Q: The target is a DUF3253 domain-containing protein from Actinomycetes.

Target sequence: MPSGAAPEARWCSGACRRAKLTSLDRELESRLRERLATLSASVTLCPSEIARQVGSDGDGHGDWRELMEPTRRAARRLVAEGVAEITQRGAVVDPSTARGPIRIRPAR

Starting minibinder: PSLKNIFLNILKNLGRAGASPREIERAIREMVRIAKRRGYSKFEINDMFAEIVEDLEKAGDKKTIDVIYKVLQ

The predicted pose of the binder on its target:
């Protein structure tokens, strides 16, 4: 992800938004990044796999359902970095406009 | 068997039987209602059907996939 800034609304760059992330948001992103790094490029995963994994790790995150939205946000951050792609029907889609079932895979 | 596998098998059987898109849509909407009654959130239902879509792609069932995305938008 570029560290550059944008004009007025764009001066709150990705780095600015990352400074507001909780430790949970960073953990979800780290787990997703690790998982993607071990997958071949053609293998996909669903966000619930990450949410369940983090929720089950015994650090007080018992309700994995509450982790689903943060996990989707983490996936979008990784797409912005060029690390991940979000797909539907086997095609890469724009994370900001995609509706319905998605999959996550390593970027090519 | 998991709820996902039950739903997948139903959709495969409908495809083999030549079900119309309307019949498939009705089945998918009922599946969503069943999942909601069992406590599945919208995200869980979407993830379940994303896995189903992956299997249907392998089977070449584009008709059913199109209906899934129509219902789950």
């Amino acid at each position: 992800m570029p560290s550059g800034a944008a004009p007025e609304a764009r001066w709150c760059s990705g780095a600015c938004r990352r400074a507001k992330l909780t430790s949970l948001d960073r953990e979800l992103e780290s787990r997703l990044r690790e998982r993607l790094a071990t997958l071949s490029a053609s293998v996909t995963l669903c966000p619930s796999e990450i949410a369940r994994q983090v929720g089950s790790d015994g650090d007080g995150h018992g309700d994995w359902r509450e982790l689903m939205e943060p996990t989707r946000r983490a996936a979008r951050r990784l797409v912005a970095e060029g690390v991940a792609e979000i797909t539907q029907r086997g095609a890469v889609v724009d994370p900001s406009t995609a509706r319905g079932p998605i999959r996550i895979r390593p970027a090519r | 068997p998991s709820l996902k596998n039950i739903f997948l098998n139903i959709l495969k059987n409908l495809g083999r039987a030549g079900a119309s898109p309307r019949e498939i849509e009705r089945a998918i909407r009922e599946m969503v209602r069943i999942a909601k009654r069992r406590g599945y959130s919208k995200f869980e239902i979407n993830d379940m059907f994303a896995e189903i879509v992956e299997d249907l792609e392998k089977a070449g069932d584009k008709k059913t996939i199109d209906v899934i995305y129509k219902v789950l938008q």

A: All structures and changes in binding here are computed, with none measured.

Q: The first trial is A50S, in binder helix 3, where Ala50 rests on the target's Pro101. What happens?

A: It is predicted to stabilize the complex and becomes the baseline. Serine keeps that contact and hydrogen-bonds to target Arg103, probably adding a polar partner for little extra bulk.

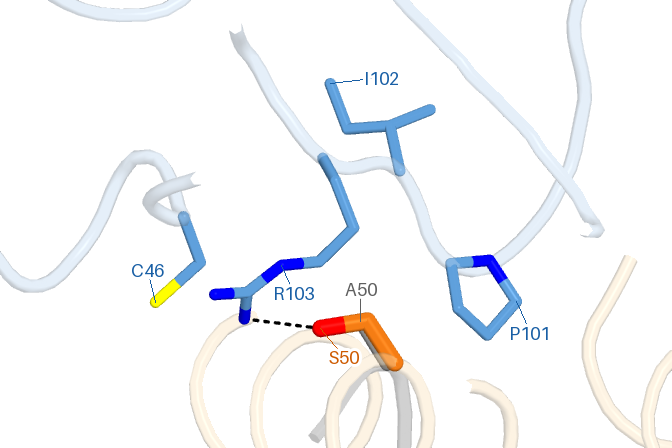
A50S near target Pro101 and Arg103, with the old side chain gray, the new one orange and target residues blue. Each close-up shows one of several predicted models, with close polar atoms joined by dashes; a bond that most other predictions lack is treated as absent in the text.

Q: What about E44Y, V53N and E57H in helix 3? Glu44 lies against target Trp64 and forms a salt bridge with Arg65, Val53 has no steady partner, and Glu57 grazes target Arg89 and Gly90.

A: The set is strongly disfavored by the calculation and is dropped. No reliable pose emerges. Losing the salt bridge may matter, but the edits cannot be separated.

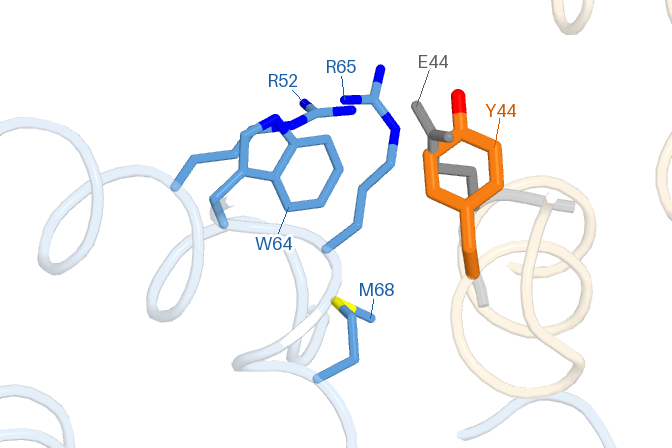
E44Y with target Trp64 and Arg65.

Q: And E44M, E51S and E57D? Glu44 and Glu57 start as before, while binder Glu51 sits near the like-charged target Glu49.

A: This ranks far lower, so the baseline stays. Met44 touches target Arg65 without the charge pairing, Ser51 skims Arg103, and Asp57 has no lasting contact. Any relief of repulsion at position 51 seems to be outweighed.

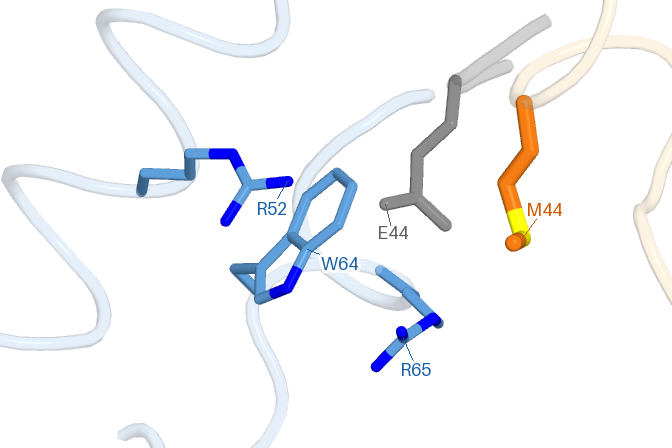
E44M with target Trp64 and Arg65.

Q: Next come K4Y, E51P and E54F. Lys4, in helix 1, has no steady partner, Glu51 is near target Glu49, and Glu54 hydrogen-bonds to target Thr44 and pairs with Arg103.

A: These are predicted to stabilize the complex greatly, and all are carried forward. The pose shifts. Tyr4 meets target Trp64 and Arg65 and hydrogen-bonds to Arg52, Pro51 nestles against Ser48, Trp64 and Met68, and Phe54 covers Cys46 and Glu49. Binder Asp47 moves from target Cys46 and Ser48 to a salt bridge with Arg72, while binder Glu44 loses its bridge to Arg65. Replacing charges with rings plausibly improves packing, though the credit is shared.

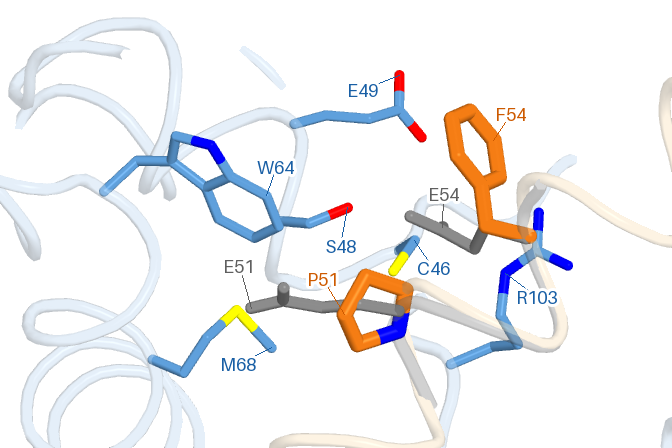
E51P and E54F with target Cys46, Ser48, Glu49, Trp64 and Met68, the old binder laid onto the new pose.

Q: How do S50Y, Y69L and L72Y fare? Ser50 touches target Pro101 and hydrogen-bonds to the Ile102 backbone. In helix 4, Tyr69 contacts target Gln88, Arg89 and Pro101, bonding to that proline's backbone, and Leu72 lies on Gly100 and Pro101.

A: They are predicted to be very damaging and are discarded. The binder has no dependable placement. Crowding around target Pro101 and lost hydrogen bonds are both possible causes.

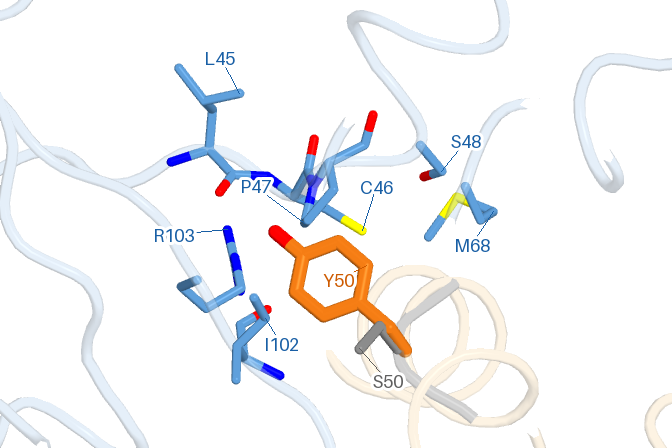
S50Y near target Ile102 and Arg103, the variant laid onto the earlier design's pose.

Q: What does N5A do in helix 1, where Asn5 only brushes target Arg65?

A: It ranks much lower and is not kept. Ala5 has no steady partner, and binder Ser50 loses its bond to the target's Ile102 backbone. The small local change does not explain so large an effect.

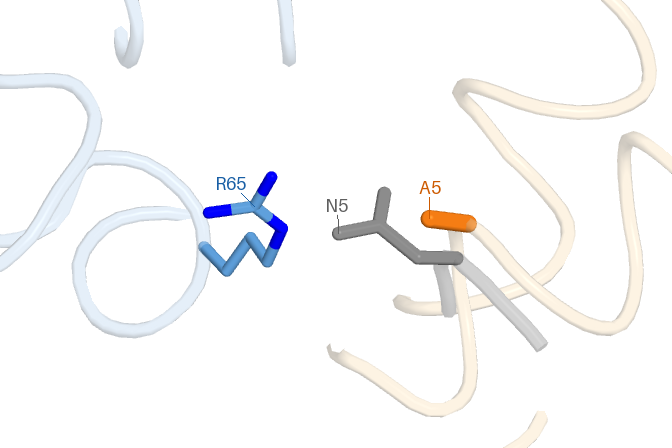
N5A with target Arg65.

Q: And S2Q? Ser2, in a binder loop, touches and hydrogen-bonds to target Arg65.

A: It is predicted to be tolerated, with about the same rank, and the baseline stands. Gln2 makes no lasting contact, suggesting that the serine's bond contributes little.

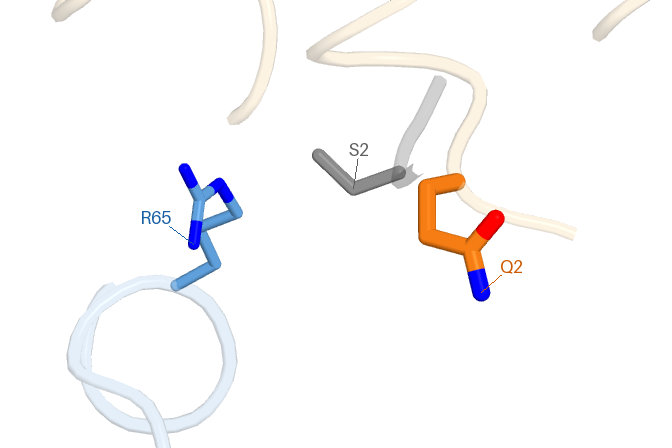
S2Q with target Arg65.

Q: What about N46D in helix 3? Asn46 lies on target Gly100 and hydrogen-bonds to its backbone.

A: The calculation favors it, making it the new baseline. Asp46 keeps the bond and adds a salt bridge to target Arg99, while binder Phe43 moves from target Arg72 to Arg99. A negative charge of nearly the same shape probably suits this arginine-rich area.

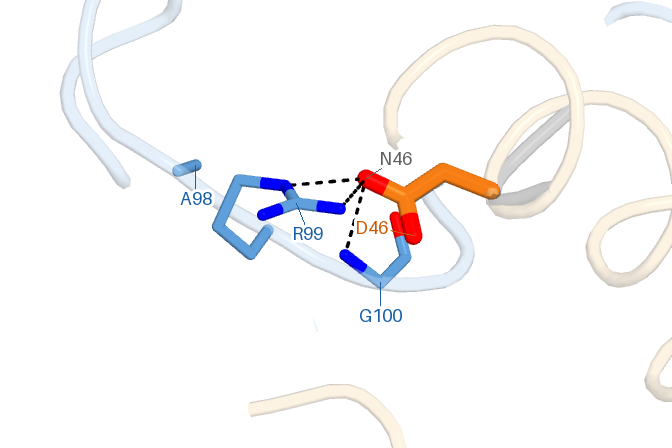
N46D with target Arg99 and Gly100.

Q: Now take F43W, D46N and E57Q. Phe43 rests on target Arg99, Asp46 holds Arg99 and Gly100, and Glu57 currently pairs with target Arg103.

A: Together they are predicted to destabilize the complex severely, and none is kept. No credible pose is found. Neutralizing the acids removes partners for target arginines, and tryptophan may be too bulky, but no single cause is established.

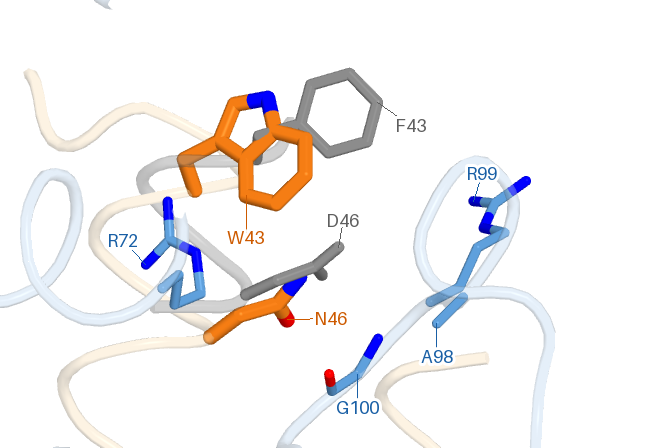
D46N and F43W with target Arg72, Arg99 and Gly100.

Q: How about F49N, in helix 3, where Phe49 hardly reaches target Pro101?

A: It ranks far below the baseline, which stays. Asn49 is just as marginal a contact, but binder Phe43 and Asp46 both leave target Arg99. The phenylalanine may support the binder's own core, which a small polar residue would fill poorly.

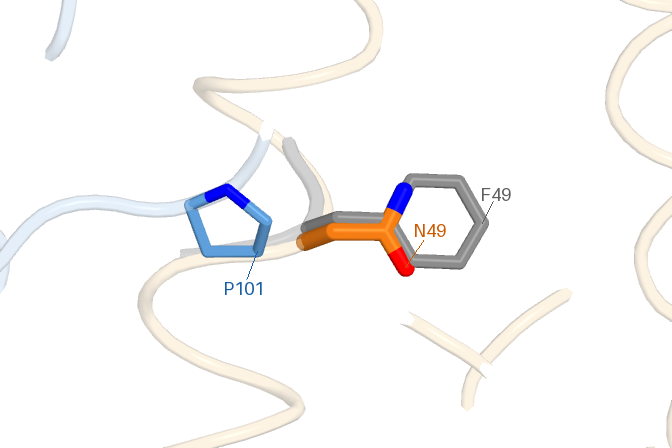
F49N with target Pro101.

Q: And K42R in the same helix? Lys42 lies against target Arg99, positive beside positive.

A: The calculation is essentially indifferent, and Lys42 stays. Arg42 keeps both the contact and the like-charge pairing. Binder Phe43 and Asp46 lose target Arg99 here too, so that loss alone need not be costly.

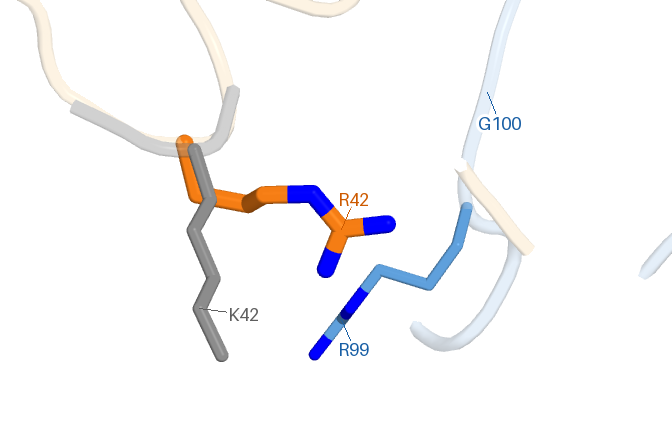
K42R with target Arg99 and Gly100.

Q: What follows from Y69E? Tyr69 spans target Gln88, Arg89 and Pro101 and bonds to the proline's backbone.

A: It is heavily disfavored and set aside. The complex has no trustworthy pose. Glutamate might seem a match for target Arg89, but it probably cannot replace the ring's broad surface or the hydroxyl's bond.

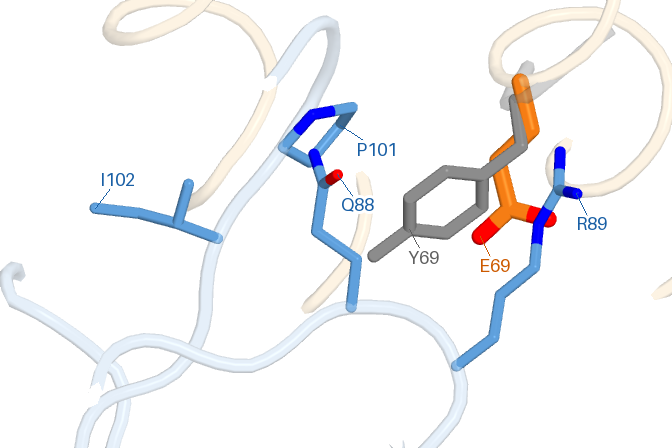
Y69E with target Gln88, Arg89 and Pro101.

Q: What about F54A, given that Phe54 covers target Cys46 and Glu49?

A: Strong destabilization is predicted, so Phe54 remains. Ala54 reaches only Cys46, which binder Pro51 now also touches, and binder Phe43 leaves target Arg99. A methyl group apparently covers too little of this patch.

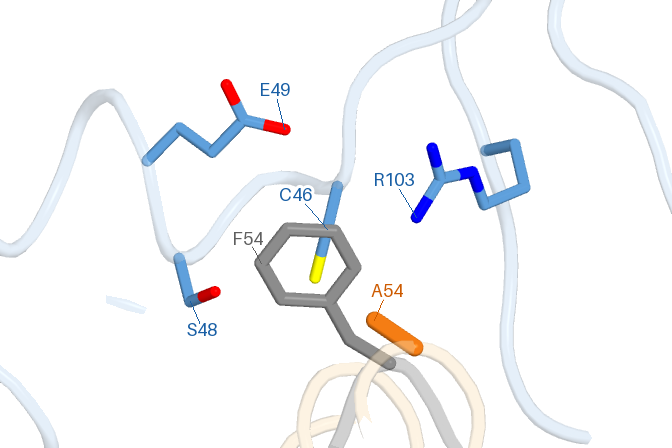
F54A with target Cys46 and Glu49.

Q: And F43I, with Phe43 leaning on target Arg99?

A: It ranks about level and is not adopted. Ile43 settles on target Arg72 instead, while binder Lys42 and Asp46 lose Arg99, salt bridge included. Either hydrophobic side chain seems adequate here.

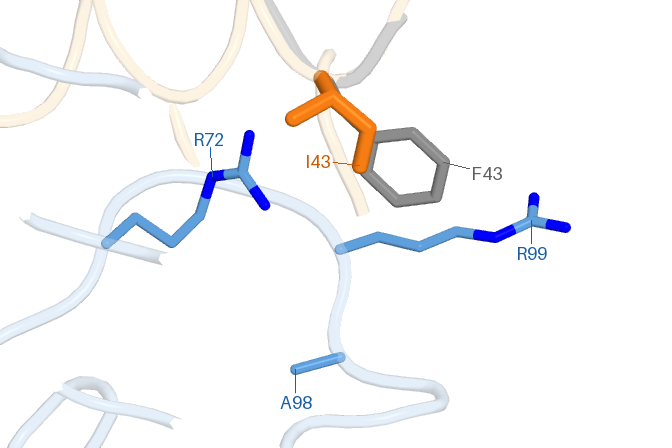
F43I with target Arg72 and Arg99.

Q: How does Y4H fare? Tyr4 sits against target Trp64 and Arg65.

A: It is predicted to be highly damaging, and the baseline holds. His4 retains only Trp64. Binder Phe43, Ser50 and Pro51 also lose their links to target Arg99, Ile102 and Met68, respectively. The smaller ring may brace the pose less well.

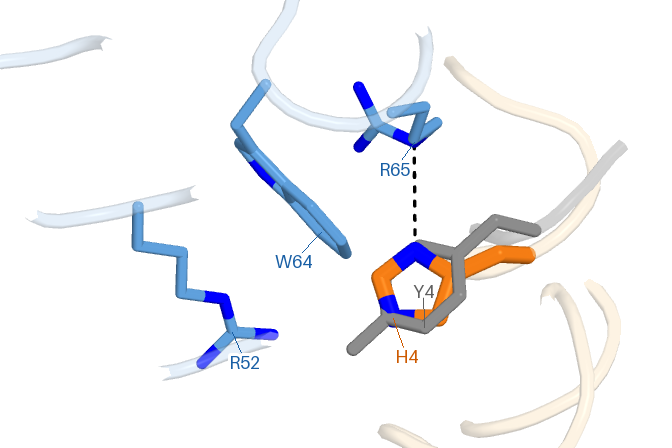
Y4H with target Trp64 and Arg65.

Q: What about D47Q in helix 3? Asp47 touches target Met68 and forms a salt bridge with Arg72.

A: The calculation strongly disfavors it, so Asp47 stays. Gln47 still touches Arg72 but loses the bridge and Met68. Binder Phe43 shifts to target Glu69 and Arg72, and binder Asp46 no longer rests against Arg99. The short, charged side chain likely anchors this part of the helix.

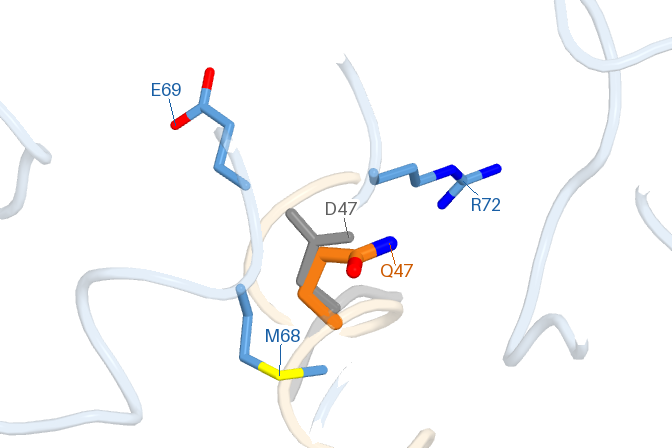
D47Q with target Met68 and Arg72.

Q: And Y69D, replacing the tyrosine that lies across target Gln88, Arg89 and Pro101?

A: It ranks far lower and is dropped. As with glutamate, no convincing pose appears, which again suggests that an acid cannot stand in for the aromatic ring.

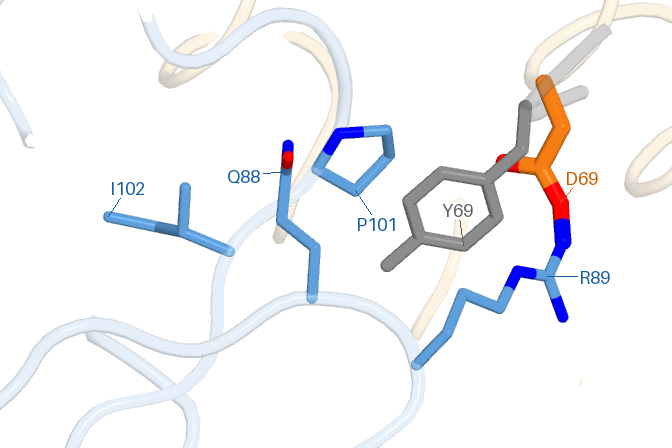
Y69D with target Gln88, Arg89 and Pro101.

Q: What of Y4F, D46Y and P51D? Tyr4 contacts target Trp64 and Arg65, Asp46 holds Arg99 and Gly100, and Pro51 fits against Ser48, Trp64 and Met68.

A: The combination is predicted to destabilize the complex sharply and is not kept. The pose moves. Phe4 has no steady partner, Tyr46 lies on target Gly100 and Pro101 without a salt bridge, and Asp51 merely grazes Cys46 and Arg103. Putting a charge on a largely nonpolar patch may hurt, but the blame cannot be divided.

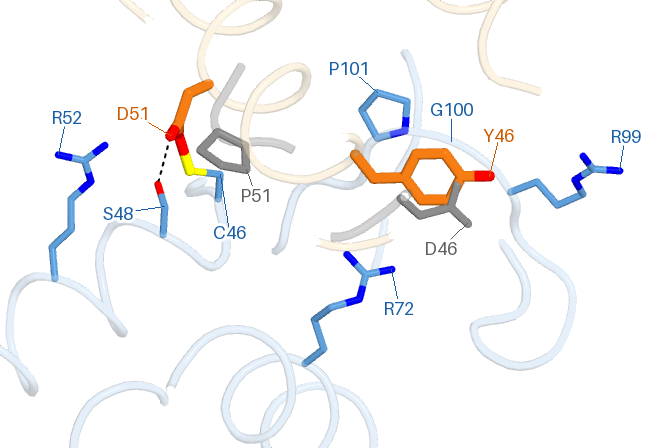
D46Y and P51D with target Cys46, Ser48, Arg99, Gly100 and Pro101.

Q: Which design is best overall?

A: The one carrying K4Y, N46D, A50S, E51P and E54F. It ranks far higher than the start, and its interface is predicted with confidence.

Final sequence: PSLYNIFLNILKNLGRAGASPREIERAIREMVRIAKRRGYSKFEIDDMFSPIVFDLEKAGDKKTIDVIYKVLQ

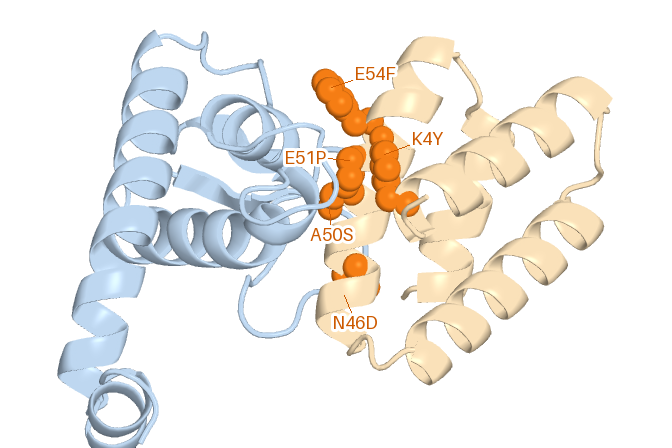
The final complex, with the target pale blue, the binder pale orange and side chains that differ from the start as orange spheres.

Q: What does this target want from a binder?

A: The predictions favor aromatic rings at binder Tyr4, on target Trp64 and Arg65; at Phe54, on Cys46 and Glu49; and at Tyr69, on Gln88, Arg89 and Pro101. Binder Pro51 fits against target Trp64 and Met68, though its contribution is never isolated. A small hydroxyl side chain suits position 50, beside the target's Pro101 loop. Short acids are favored at binder position 47, facing target Arg72, and at 46, facing Arg99, although the latter salt bridge can be lost without a drop in rank.

Binder positions 2, 42 and 43 tolerate the single edits tried. The predictions argue against shrinking the rings at 4 and 54, putting an acid at 69, or neutralizing Asp47. They also favor keeping binder Asn5 and Phe49, even though both scarcely touch the target.